User: The target is a 4'-phosphopantetheinyl transferase family protein from Lactiplantibacillus.

Target sequence: MTVKVRWQRVAAQSPRQLKRVQHQTGCQLLTTLAQTEVAYHRLGQPYLPRYPQLGVSVSHSATLVVVVLADQAVGVDVEHQRSVDWTRYRRAFTAVEWAYLVQQADDQRADLAWRLWTAKEAVLKLQGRGLTRSPRRVQVTLPELTWAVDGQRRYQLSRLELPGHYVGTLAREV

Starting minibinder: MKPVFRLRFRDDGRNYAYEIQENGGDYEFIIYDDNDPDDVIEGPESSSDAFYDLQSALDLEVLDLDFFD

Structure prediction before any mutation:
């Protein structure tokens, strides 16, 4: 798979302004990277009307905006690593994933939870499903997090190289 | 109307539910008081941005998540 990843830091004076700047920056980076019109499906997934064979994806968290262009369908998710009570999100994980997660040391557990979360979200974004499909249906292979499956569909996962305390996952269907 | 996703969260001492519902192949969201579901705070309405990811949910005091698929 040929893939181009671009990211940019953004800043804003308020949370509301930050969301607007994140969105505007994502649209600008995608348009610049793809050099063509970018459109959106009804559930928010970006696509290129003139080049439907190409894949695009966008994700933003805190001050980071990431965009991806690939020669096939692709999904990306990035998150600023922060304190979350993952027990509230237990239903988003399979029993196998959860068992493995709770066996890790505290700092490794937090990092693994974010990596699992971004992997599942990257796959759901690729599918164009968003919140209409449970993250638990996306089964991530452990301990490597290099593959995911959803029924008969299989995905290859890649970890993004990102600054600071960000974690990101790229997904492609195989 | 069928719910496909529900997020229960707490804000300013009150419990709310954010729910995505499917109606005939279309999606709508609604926010209501979790202790009084007839007390609708927002919606029902369509918004493509509301359906795509859970990032805003991770910043809330989440009580519970349900997926109805």
């Amino acid at each position: 798979m040929t893939v181009k990843v671009r990211w940019q830091r953004v800043a804003a004076q308020s949370p509301r302004q930050l969301k607007r700047v994140q969105h505007q920056t994502g649209c600008q980076l995608l348009t610049t990277l793809a050099q063509t019109e970018v459109a959106y499906h009804r559930l928010g997934q970006p696509y290129l009307p003139r080049y439907p064979q190409l894949g695009v994806s966008v994700s933003h968290s805190a001050t980071l905006v990431v965009v991806v262009l690939a020669d096939q369908a692709v999904g990306v998710d990035v998150e600023h690593q922060r304190s979350v009570d993952w027990t509230r999100y237990r239903r988003a994980f399979t029993a196998v994933e959860w068992a493995y997660l709770v066996q890790q040391a505290d700092d490794q557990r937090a990092d693994l939870a974010w990596r699992l979360w971004t992997a599942k979200e990257a796959v759901l974004k690729l599918q164009g499903r968003g919140l209409t499909r449970s993250p638990r249906r996306v089964q991530v292979t452990l301990p490597e997090l290099t593959w995911a499956v959803d029924g008969q569909r299989r995905y290859q996962l890649s970890r993004l190289e990102l600054p600071g305390h960000y974690v990101g996952t790229l997904a492609r269907e195989v | 109307m069928k719910p496909v996703f529900r997020l229960r969260f707490r804000d300013d001492g009150r419990n709310y539910a954010y729910e995505i519902q499917e109606n005939g192949g279309d999606y709508e969201f609604i926010i209501y008081d979790d202790n009084d579901p007839d007390d609708v705070i927002e919606g029902p309405e369509s918004s493509s941005d509301a359906f795509y990811d859970l990032q805003s949910a991770l910043d809330l005091e989440v009580l519970d998540l349900d997926f109805f698929d």

All structures and binding outcomes here are computed rather than measured.

Gain, loss or no change from L54N/L58K/L65P/D69N?

Expert: A predicted loss. Originally, binder Leu54, Leu58 and Leu65 cover a hydrophobic target surface including Tyr89, Trp117 and Leu131, while binder Asp69 pairs with target Arg137. The variant has no reliable placement. Polar replacements and a proline within a strand are plausible causes, but their effects cannot be separated.

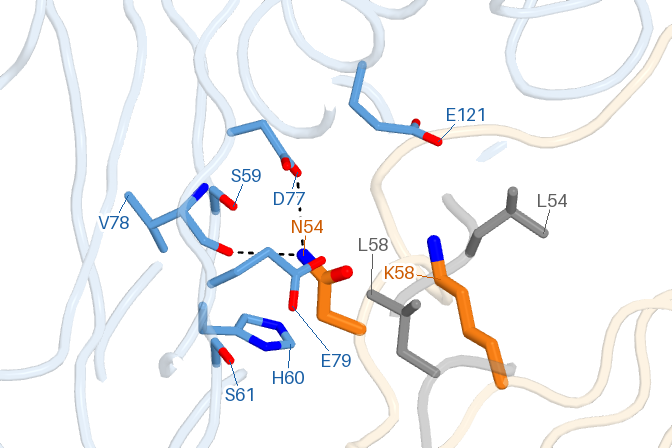
L58K/L54N near target His60, Asp77 and Glu121, with old side chains gray, new ones orange and target residues blue. Each close-up shows one of several predicted models, with close polar atoms joined by dashes; a bond that most other predictions lack is treated as absent in the text.

User: Up, down or flat: how does Y52E/D53H/L54A/V62S affect binding?

Expert: Down, by prediction. In the starting binder, Tyr52 rests against target Leu43 through Gln45, Asp53 pairs with target Lys125, and Val62 touches target Tyr89. Replacing these and shortening Leu54 probably removes useful packing, though the new arrangement is uncertain.

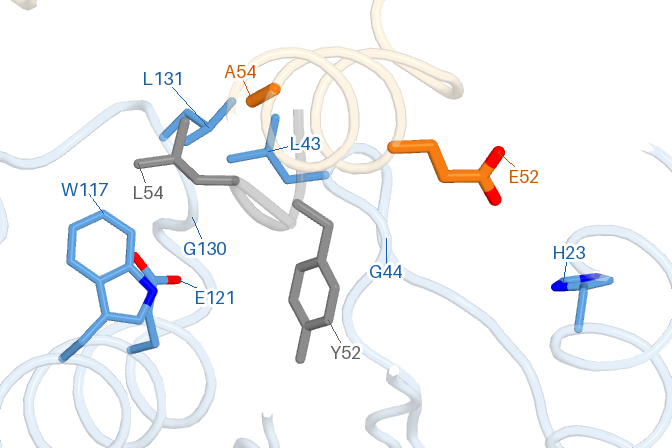
Y52E/L54A laid onto the earlier pose, near target Leu43, Trp117 and Leu131.

User: Does R8K/Q55E reduce binding?

Expert: No, predicted binding holds. Binder position 8 makes no lasting contact either way. Position 55 trades a hydrogen bond to target His60's backbone for bonds to Ser61, Ala62 and Arg82, while binder Asp53 loses its salt bridge. The starting design remains the current lead.

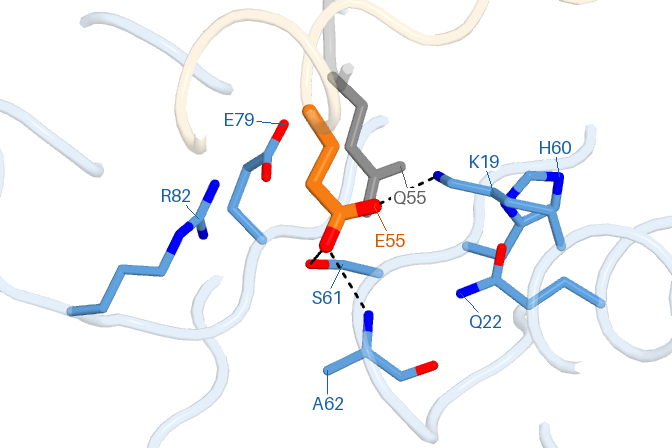
Q55E near target His60, Ser61, Ala62 and Arg82.

User: Does F5W/I20L/L54M/F67G cost us anything?

Expert: Yes, modelled binding weakens. Binder Phe5, Ile20 and Leu54 cluster around target Leu131, and binder Phe67 lies against target Ser134 and Pro135. The variant cannot be placed with confidence. Reshaping that cluster or removing the Phe67 ring could each spoil the fit.

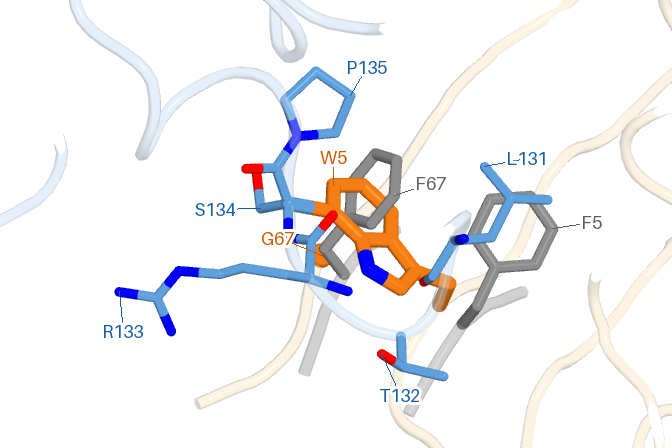
F5W/F67G near target Leu131, Ser134 and Pro135.

User: True or false: I20V/A57G/D59A/L65Y would favor binding over the current lead.

Expert: False; it is predicted to disfavor binding. Binder Asp59 gives up the charge that pairs with target Arg82, and the side chains facing target Leu131 and Tyr89 change size. Glycine may also loosen the binder's helix, but without a dependable pose the cause stays open.

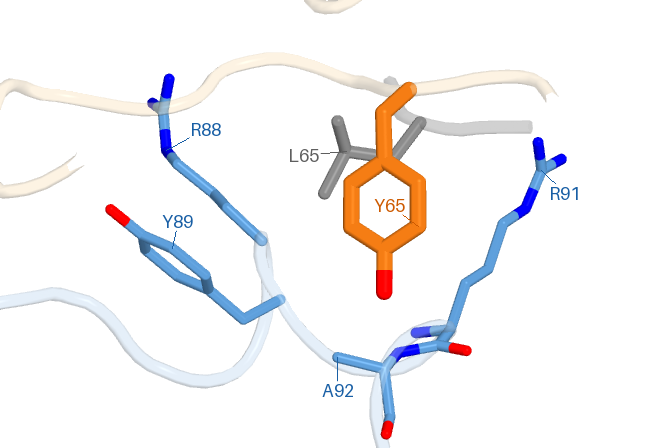
L65Y near target Arg88, Tyr89 and Arg91.

User: What is the expected outcome of L58R/D59F?

Expert: Probably unchanged binding. The pose shifts: binder Arg58 lacks leucine's contacts with target Tyr89, Trp114 and Trp117, and binder Phe59 only grazes target Arg82. New packing of binder Phe67 against target Arg91 may compensate, though the contacts hardly explain this tolerance. Neither change is kept.

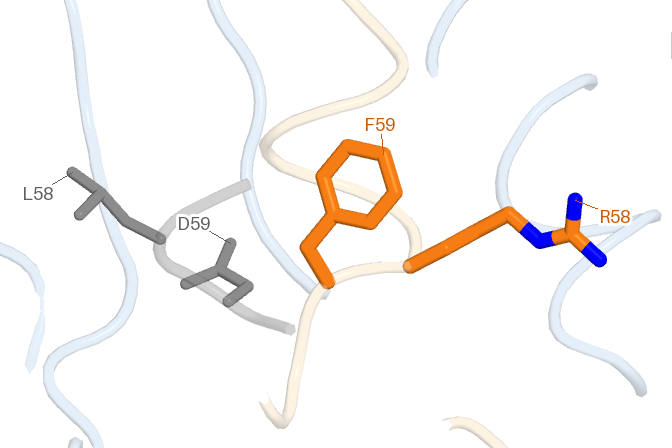
L58R/D59F with the old binder laid onto the new pose and no target residue close enough to draw.

User: Gain, loss or no change from Q55E alone?

Expert: No change in predicted binding, so it is not kept. Binder Glu55 leaves target His60 and forms a salt bridge with Lys19, but also approaches the target's Glu79. Attraction and repulsion may cancel.

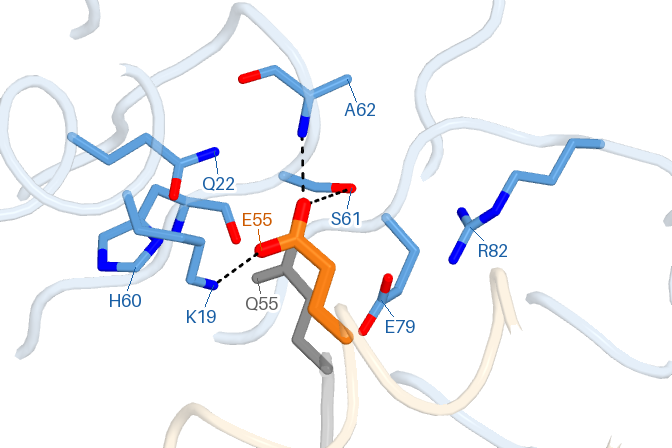
Q55E near target Lys19, Ser61, Ala62 and Glu79.

User: Up, down or flat for D69N?

Expert: Flat, as computed. The binder's last residue loses its salt bridge to target Arg137 but still hydrogen bonds to Ser134 and Arg137, and now to Thr132. Its charge appears dispensable. The current lead stands.

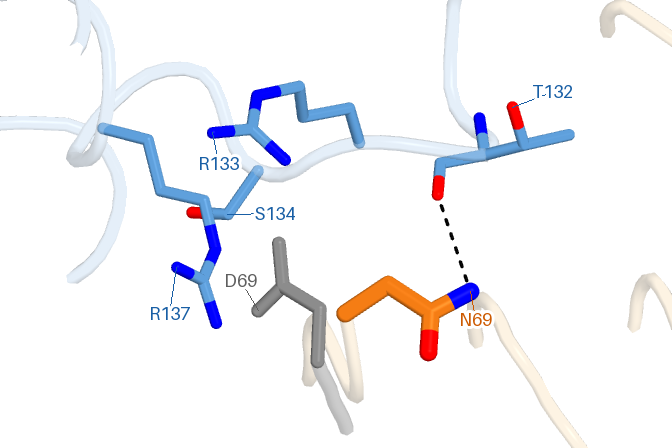
D69N near target Thr132, Ser134 and Arg137.

User: Does D49N/Y52W/Q55E/L60G reduce binding?

Expert: No, predicted binding increases greatly, and this becomes the current lead. The binder shifts. Where its Tyr52 lay along target Leu43 through Gln45, Trp52 nestles among target Gln22, His23, Gly26, Val58 and His60, hydrogen bonding to His23. Indole offers a broad face and a hydrogen bond donor, which seem to suit this partly polar site.

Binder Glu55 now bonds to target Ser59 and His60 and pairs with Lys125, despite nearby Asp77. Binder Asn49 and Gly60 merely brush the target. Since Q55E alone is neutral, Trp52 is a tempting explanation, but this trial does not isolate it.

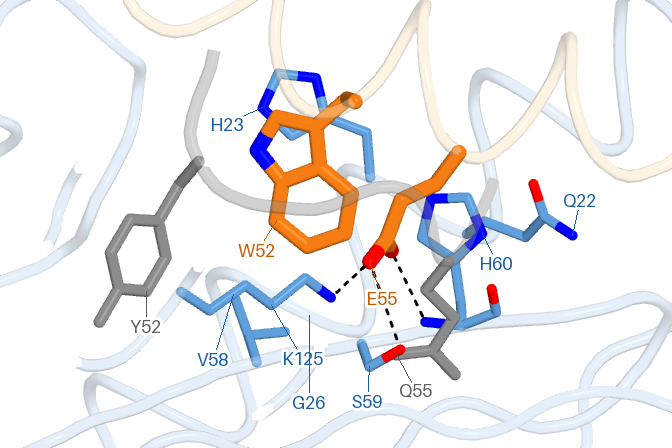
Y52W/Q55E near target His23, Ser59, His60 and Lys125, with the old binder laid onto the new pose.

User: Is there a cost to F51W/L65F?

Expert: Yes, predicted binding falls. Binder Trp51 keeps phenylalanine's contacts with target Gly44 and Lys125 and adds Leu43, Arg129 and Gly130, while binder Phe65 matches leucine's contacts. However, binder Phe67 leaves target Arg91 and Ala92. The extra bulk may disturb the fit elsewhere.

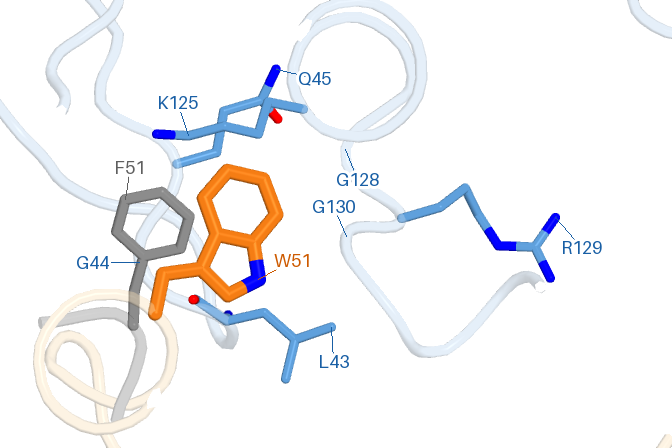
F51W near target Leu43, Gly44, Lys125 and Arg129.

User: True or false: P3L/W52Y/L58D/E61D would favor binding.

Expert: False; a large loss is predicted, with no trustworthy pose. The binder gives up the Trp52 indole, puts a charge where Leu58 meets target Trp117, and shortens Glu61, the partner of target Arg88. Any of these could contribute. Binder Pro3 has no steady contact to lose.

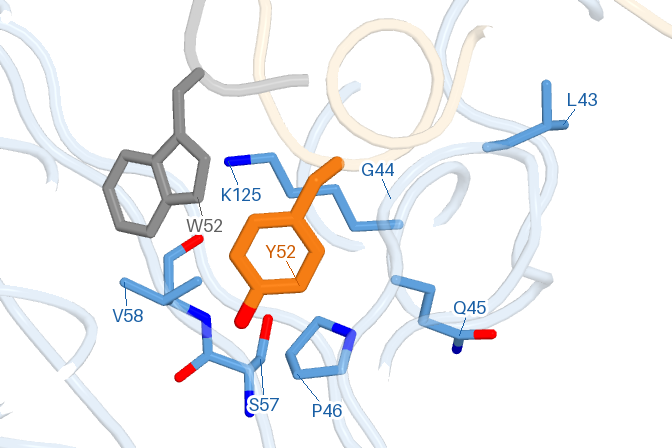
W52Y laid onto the earlier pose, near target Leu43, Val58 and Lys125.

User: What should we expect from D11E?

Expert: Probably improved binding. In the binder's first strand, Asp11 has no stable partner, whereas Glu11 forms a salt bridge with target Lys19. The extra methylene likely supplies the reach. Binder Phe51 also gains a backbone hydrogen bond with target Leu43. The change joins the current lead.

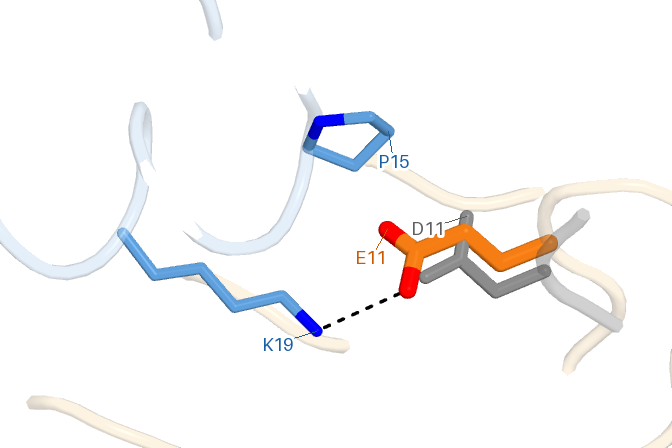
D11E near target Pro15 and Lys19.

User: Gain, loss or no change from L54R?

Expert: A computed loss. Like leucine, binder Arg54 touches target Leu131, but it brings positive charge close to Lys125. Repulsion may explain why binder Ala50 and Phe51, on the same helix, let go of target Leu43.

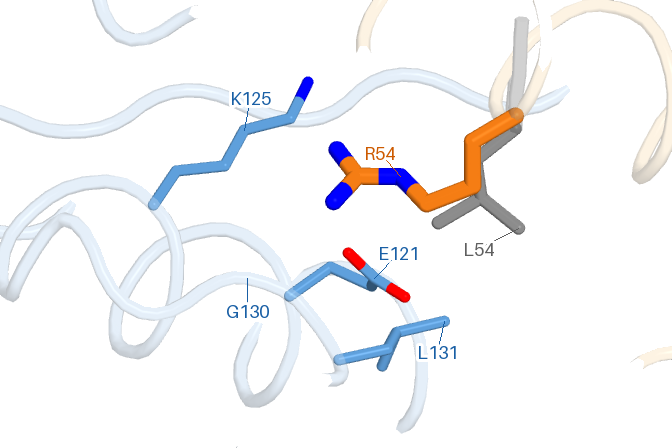
L54R near target Glu121, Lys125 and Leu131.

User: Up, down or flat with D59M?

Expert: Down, in the prediction. Binder Asp59 hydrogen bonds to target Gln22, Ser61 and Ala62 in the current lead. Methionine instead leans on target Lys19, the pose moves, and binder Glu11 loses its salt bridge. Aspartate probably matters more in this polar network than in the starting pose, where L58R/D59F is tolerated.

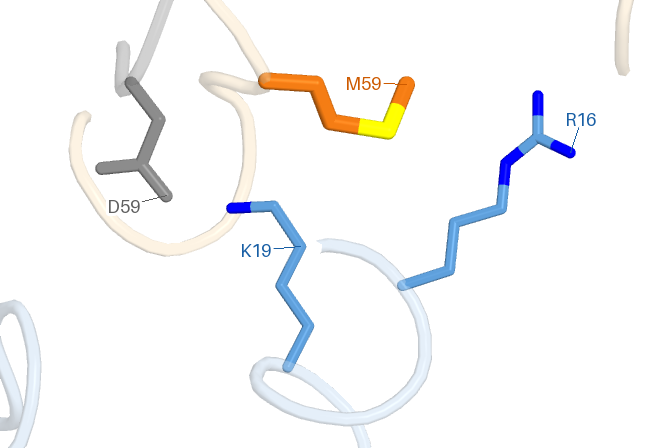
D59M near target Arg16 and Lys19, with the old binder laid onto the new pose.

User: Does F5Q reduce binding?

Expert: Yes, predicted binding drops sharply. Binder Phe5 sits against target Leu131, and the glutamine variant finds no convincing placement. The ring may both cover that leucine and support the binder's own fold.

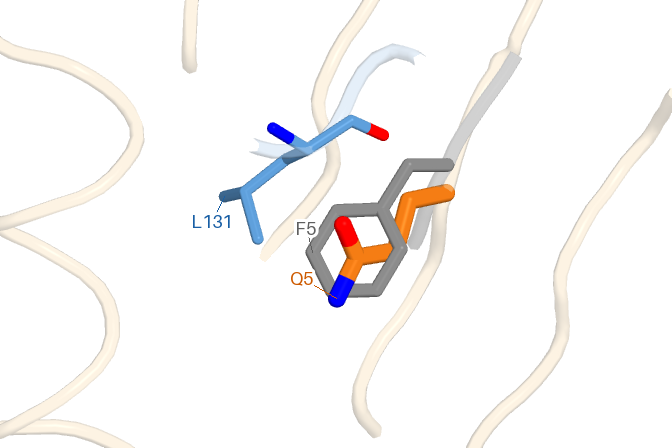
F5Q near target Leu131.

User: Does V4I/F51Q cost us any binding?

Expert: No, it gains predicted binding and becomes the current lead. Binder Ile4 touches target Thr132, as valine does. Binder Gln51 covers less surface than phenylalanine but retains target Gly44, Lys125 and the backbone bond with Leu43. Binder Ser47 and Trp52 gain backbone hydrogen bonds to target Arg42 and His60, respectively. A slimmer residue 51 may let the helix settle, though either change could be responsible.

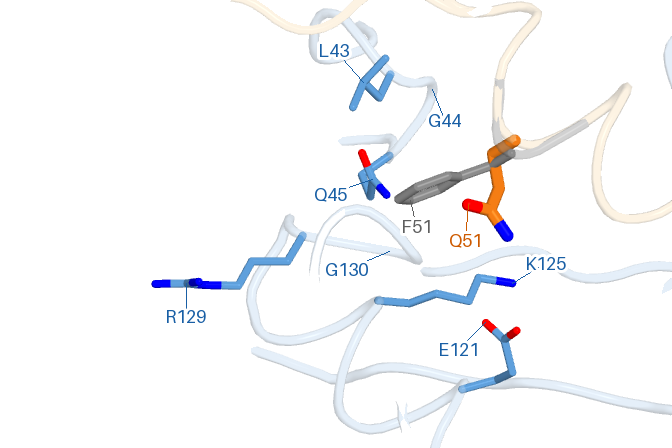
F51Q near target Leu43, Gly44 and Lys125.

User: Which design is best overall?

Expert: The one carrying V4I/D11E/D49N/F51Q/Y52W/Q55E/L60G. It is predicted to bind far better than the start, with a confidently modelled interface.

Final sequence: MKPIFRLRFREDGRNYAYEIQENGGDYEFIIYDDNDPDDVIEGPESSSNAQWDLESALDGEVLDLDFFD

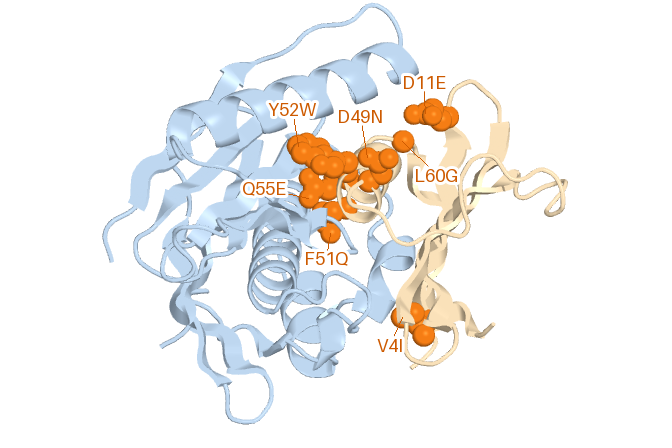
The final complex, with the target pale blue, the binder pale orange and side chains that differ from the start as orange spheres.

User: What does this target want from a binder?

Expert: The predictions favor hydrophobic side chains at binder positions 5, 20 and 54 around target Leu131, and leucines at binder 58 and 65 against target Trp117. Along the binder's helix, they favor tryptophan at 52 beside target His23 and His60, glutamate at 55 toward target Lys125, and glutamine at 51, although these succeed only in combinations.

Single changes support binder Asp59 for hydrogen bonding around target Ser61, and binder Glu11 for reaching target Lys19. Acidic binder residues 61, 64 and 66 complement target Arg88 and Arg91.

In the binder, the predictions argue against polarity at 5, positive charge at 54, a hydrophobic replacement for Asp59 once its network forms and, less certainly, extra bulk at 51.